Mutating a Minibinder Against a Leptospira DUF86 Protein

The target was a DUF86 domain-containing protein from Leptospira.

Target sequence: MLKNRKNDLLYLLNIIEYIEKIILYSNSFENPETLYETNDQMNYNAILSLLTQIGENSTKLSDETKNEYSYPWKDVVGLRNRIAHDYTGINIFIVFQTIKYSLPSLKEKAYQIIQEGISENIFDKSELLSTKESYYYSHIDFKKLEFEQ

Starting binder sequence: MKFEEAKIEFIKELIEKNPENKEKLEKLLKNFEEIVEYYKKKGQNPEAIVEYASFRLRALAAEVKDPELSKELLDYVEKLEQ

All structures and binding outcomes were computed from modelled interfaces, and none was measured.

The first design tried p.Tyr38Ser + p.Phe55Val + p.Ala59Phe, and predicted binding dropped sharply. In the template, the best design so far, binder Tyr38 lay against target Phe93, Phe55 against target Pro72, Asp75, Val76 and Ser102, and Ala59 against target Tyr71 and Pro72. The variant could not be placed reliably, and no single mutation could be blamed.

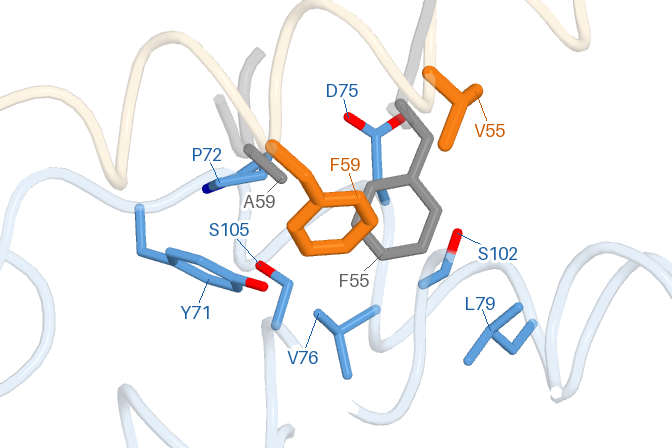
Mutations p.Phe55Val + p.Ala59Phe on the template's pose, with old side chains gray, new ones orange, and target residues including Tyr71, Pro72 and Val76 blue. Throughout, dashed lines are the polar contacts of just the one model drawn; the text goes by what most predictions agree on, which may be fewer bonds.

Owing to p.Arg58Tyr, the modelled complex weakened greatly. Binder Arg58 had rested on target Pro72 and formed a salt bridge with target Asp75. A neutral ring cannot supply that charge pairing, which may explain why no dependable pose emerged.

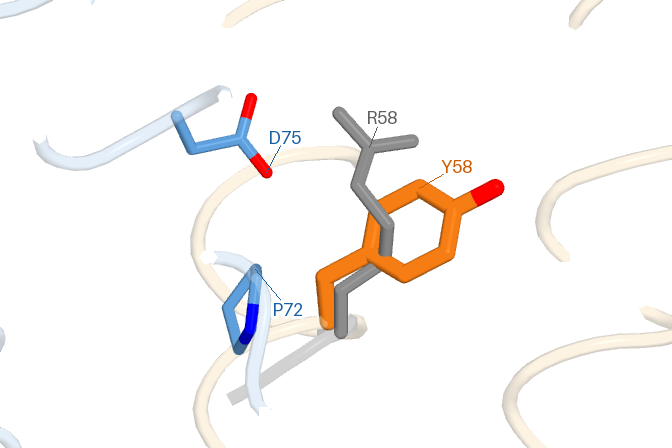
Mutation p.Arg58Tyr on the template's pose, with target Pro72 and Asp75.

Put simply, p.Tyr38Met made the binder stick far less tightly in the prediction. The binding mode became uncertain, suggesting that flexible methionine was a poor substitute for an aromatic ring against target Phe93.

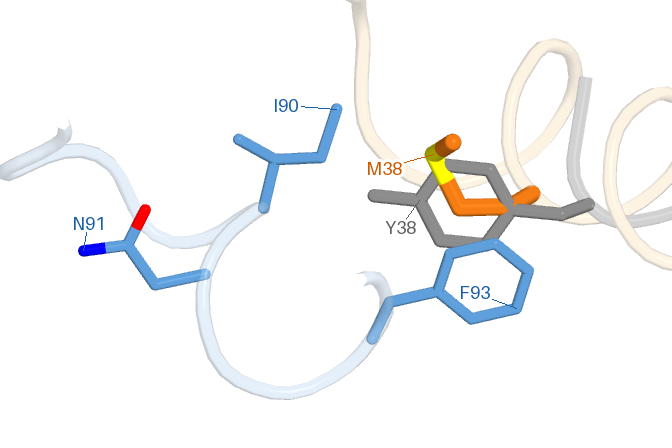
Mutation p.Tyr38Met, with target Ile90, Asn91 and Phe93.

The next change was p.Glu34Leu, and the outcome was a steep decline in predicted binding. Binder Glu34 had hydrogen-bonded to target Gln97 and Tyr101 and paired with the charge of target Lys100. A leucine side chain can do neither, and the variant found no convincing placement.

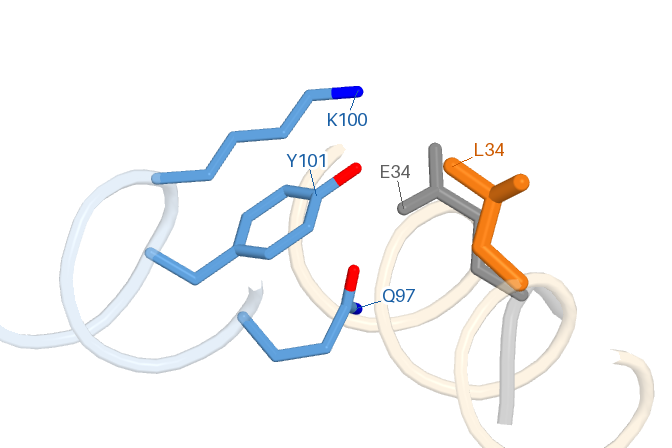
Mutation p.Glu34Leu on the template's pose, with target Gln97, Lys100 and Tyr101.

When p.Arg58Ala was tried, predicted binding dropped, though less severely than with tyrosine. Alanine still touched target Pro72 but lost the salt bridge to target Asp75. The binder shifted, and its Glu34 left target Lys100 and Tyr101. New contacts, including a hydrogen bond from binder Tyr38 to target Glu33, apparently did not compensate.

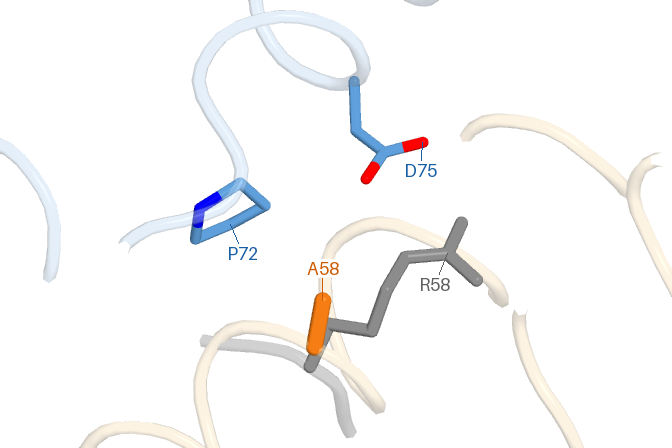
Mutation p.Arg58Ala, with target Pro72 and Asp75.

With p.Glu51Lys, the modelled complex became much weaker and lacked a trustworthy pose. Binder Glu51 had only grazed target Arg82, so direct contacts explained little. Repulsion between the new lysine and that arginine was one possibility.

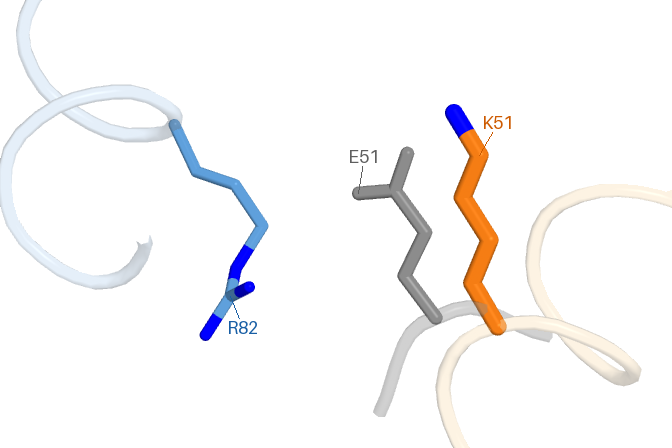
Mutation p.Glu51Lys on the template's pose, with target Arg82.

The combination p.Tyr52Phe + p.Arg56Ala + p.Ala59Glu made the binder's predicted hold far looser. Without its hydroxyl, binder residue 52 lost a hydrogen bond to the backbone of target Gln97, while Ala56 gave up arginine's contacts with target Tyr101. Binder Glu59 gained hydrogen bonds to target Tyr71 and Ser102, but its own effect could not be separated from these losses.

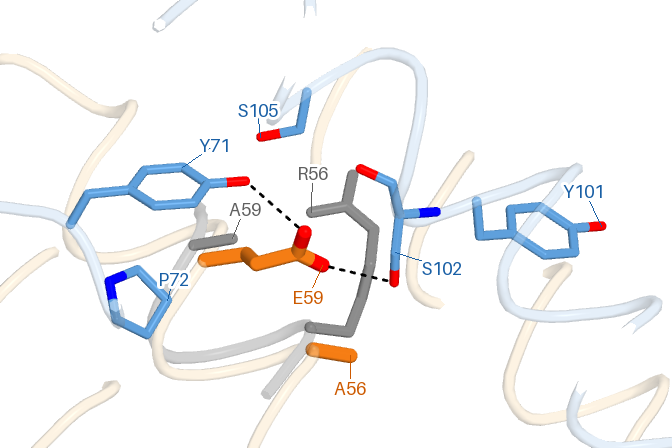
Mutations p.Arg56Ala + p.Ala59Glu, with target Tyr71, Tyr101 and Ser102.

The binder next received p.Asn31Arg + p.Ile49Val + p.Tyr52Arg, and the result was a large fall in computed binding. Binder Asn31 had leaned on target Tyr101, Ile49 had brushed target Ile94, and Tyr52 had covered target Ile94, Gln97 and Thr98. Arginine may have suited these partly nonpolar surfaces poorly, but no reliable structure was available to show it.

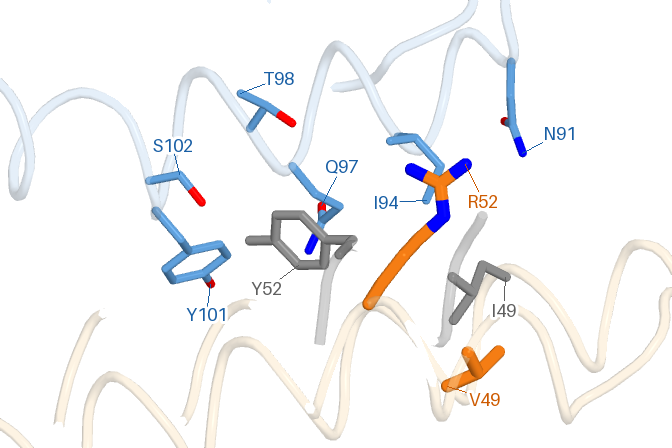
Mutations p.Ile49Val + p.Tyr52Arg on the template's pose, with target Ile94, Gln97 and Thr98.

Another design tried p.Phe55Leu + p.Arg58Glu + p.Glu63Leu; modelled binding fell steeply, leaving the pose unresolved. Judged from the template, these mutations removed an aromatic ring, set a negative charge beside target Asp75, and eliminated the hydrogen bond from binder Glu63 to target Ser105.

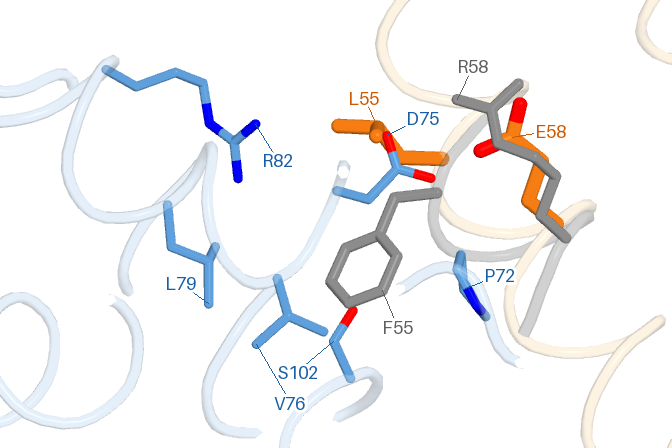
Mutations p.Phe55Leu + p.Arg58Glu on the template's pose, with target Pro72, Asp75 and Val76.

Owing to p.Phe55Asn, the predicted complex weakened severely and had no well-defined arrangement. This design isolated binder position 55. A small polar amide probably could not replace the broad hydrophobic contact of phenylalanine with target Pro72 and Val76.

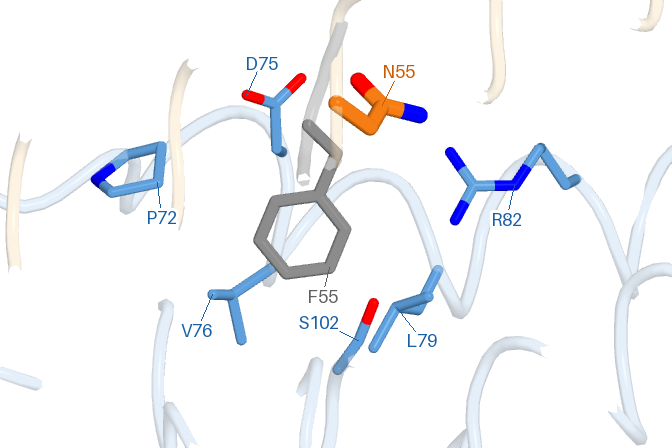
Mutation p.Phe55Asn on the template's pose, with target Pro72, Asp75, Val76 and Ser102.

In short, p.Glu51Asp + p.Tyr52Arg + p.Ala59Gly left the binder predicted to stick much less tightly. Its placement was doubtful. The loss of the binder's Tyr52 ring may have mattered, as may glycine, which tends to destabilize helices and lacks the methyl group that had met target Tyr71 and Pro72.

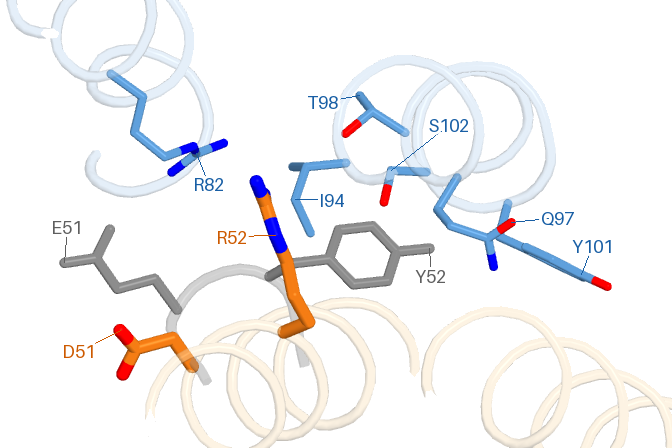
Mutations p.Glu51Asp + p.Tyr52Arg on the template's pose, with target Arg82, Ile94 and Gln97.

The following change, p.Phe55Asp, brought a large decline in expected binding and no credible pose. As with asparagine, lost ring packing was the likely cause, perhaps compounded by repulsion from target Asp75.

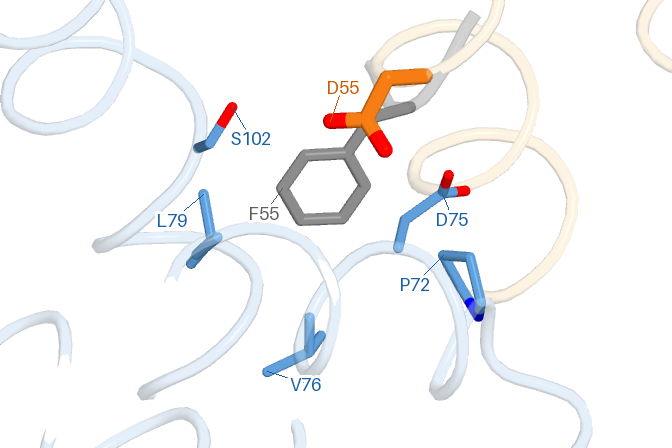
Mutation p.Phe55Asp on the template's pose, with target Pro72, Asp75 and Val76.

When p.Lys30Met + p.Asn31Tyr + p.Phe55Val was tried, computed binding dropped heavily. Methionine removed the like-charge pairing of binder Lys30 with target Lys100, yet the complex could not be modelled with confidence. Losing binder Phe55 was a plausible reason, although this design did not isolate it.

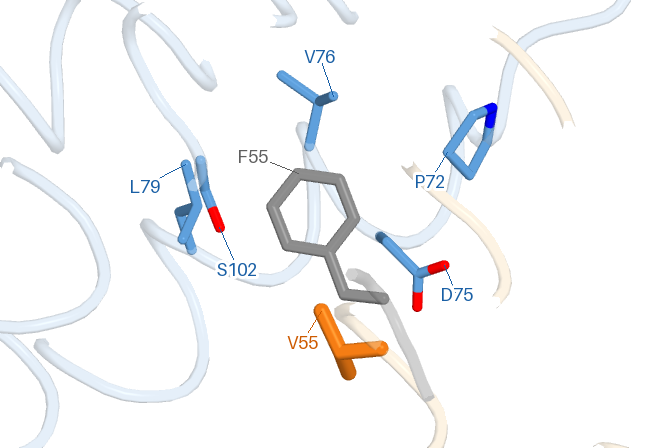
Mutation p.Phe55Val on the template's pose, with target Pro72, Val76 and Ser102.

Owing to p.Ala59Gln, the modelled complex strengthened. Where alanine had offered only packing, glutamine hydrogen-bonded to target Tyr71 and to both the side chain and backbone of target Ser102. Its amide, which can donate and accept hydrogen bonds, seemed well matched to these hydroxyl-bearing neighbors. Binder Tyr52 also gained a hydrogen bond to target Ser102, and binder Pro46 and Ile49 reached target Ile90 and Phe93, respectively, although binder Arg56 lost its bond to the backbone of target Tyr101. This design became the template.

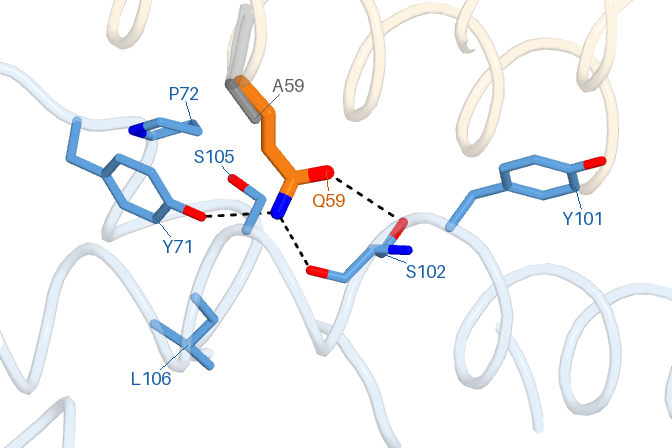
Mutation p.Ala59Gln, with target Tyr71, Pro72, Ser102 and Ser105.

Put simply, p.Lys30Arg + p.Tyr52Trp + p.Phe55Ser made the new template stick far less tightly in the model. Binder residue 30 remained peripheral. Binder Trp52 hydrogen-bonded to target Thr98 in place of Gln97 and Ser102, while binder Ser55 bonded to target Asp75 but no longer reached target Pro72, Val76 or Ser102. The new bonds apparently counted for less than what was lost.

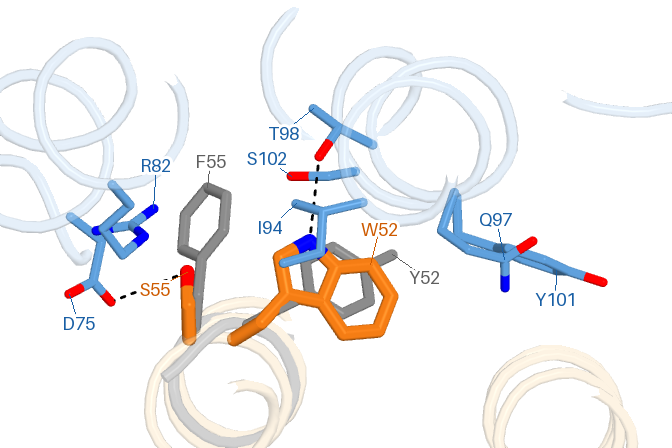
Mutations p.Tyr52Trp + p.Phe55Ser, with target Asp75, Gln97, Thr98 and Ser102.

The template was then given p.Ile11Val + p.Ile49Leu + p.Asp66Ser, and the outcome was an improvement in predicted binding. The contacts did not explain it. Binder positions 11 and 66 had no persistent target contact before or after, and Leu49 gave up isoleucine's packing against target Ile90, Phe93 and Ile94. All three mutations were carried forward with binder Gln59.

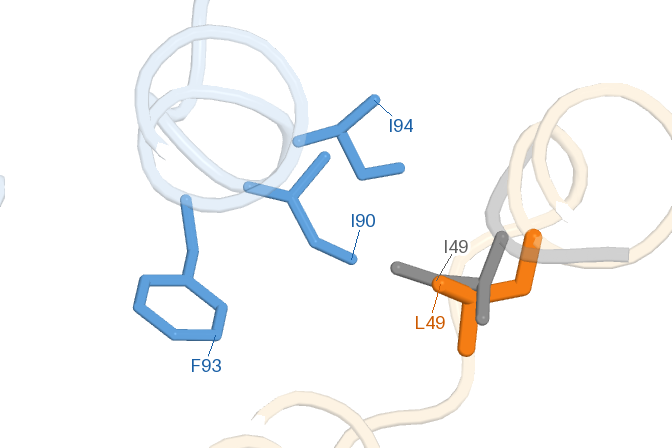
Mutation p.Ile49Leu, with target Ile90, Phe93 and Ile94.

On this template p.Gln59Val was tried, and predicted binding dropped sharply. Binder Gln59 had hydrogen-bonded to target Tyr71, Ser102 and now also Ser105, whereas valine merely rested against that tyrosine. Binder Arg56 also lost touch with target Ser102. The result supported the inference that glutamine's reach and polarity mattered.

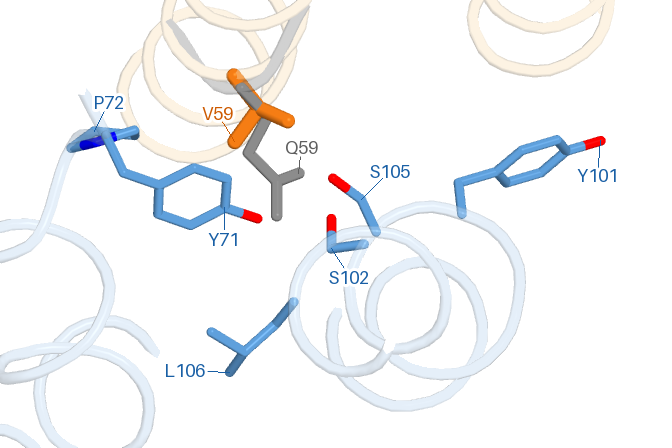
Mutation p.Gln59Val, with target Tyr71, Ser102 and Ser105.

With p.Tyr39Leu + p.Pro46Met + p.Phe55Asn, the computed complex weakened greatly. The binder adopted a different pose, in which its residue 55 left the patch around target Pro72 and hydrogen-bonded to target Glu33. Binder Leu39 met target Phe93, and binder Met46 made no lasting contact. The outcome echoed that of p.Phe55Asn alone.

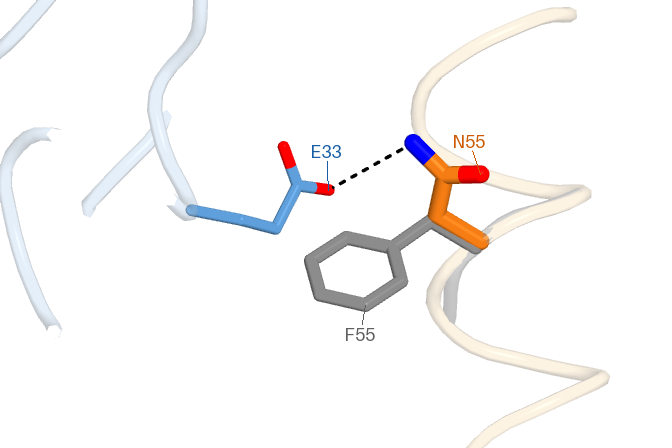
Mutation p.Phe55Asn, with the template laid onto the new pose beside target Glu33.

The best design overall carried p.Ile11Val + p.Ile49Leu + p.Ala59Gln + p.Asp66Ser. It was predicted to bind better than the starting binder, through a confidently modelled interface.

Final binder sequence: MKFEEAKIEFVKELIEKNPENKEKLEKLLKNFEEIVEYYKKKGQNPEALVEYASFRLRQLAAEVKSPELSKELLDYVEKLEQ

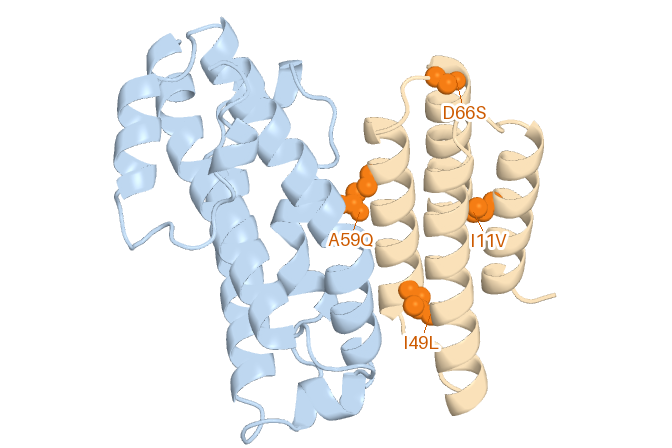
The whole final complex, with the target pale blue, the binder pale orange, and side chains that differ from the start as orange spheres.

The predictions favored a binder that met this target with its second and third helices. On the third helix, they favored Phe55 as a hydrophobic ring against target Pro72 and Val76, a positive Arg58 beside target Asp75, and the Gln59 amide among target Tyr71, Ser102 and Ser105. On the second, they favored an acidic Glu34 for target Gln97, Lys100 and Tyr101, and an aromatic Tyr38 against target Phe93. Binder Tyr52, Arg56 and Glu63 also contributed contacts, but were changed only in combinations, so the case for keeping each was less direct. The predictions disfavored small or polar replacements at binder position 55, loss of charge at 34 or 58, methionine at 38, lysine at 51 and valine at 59.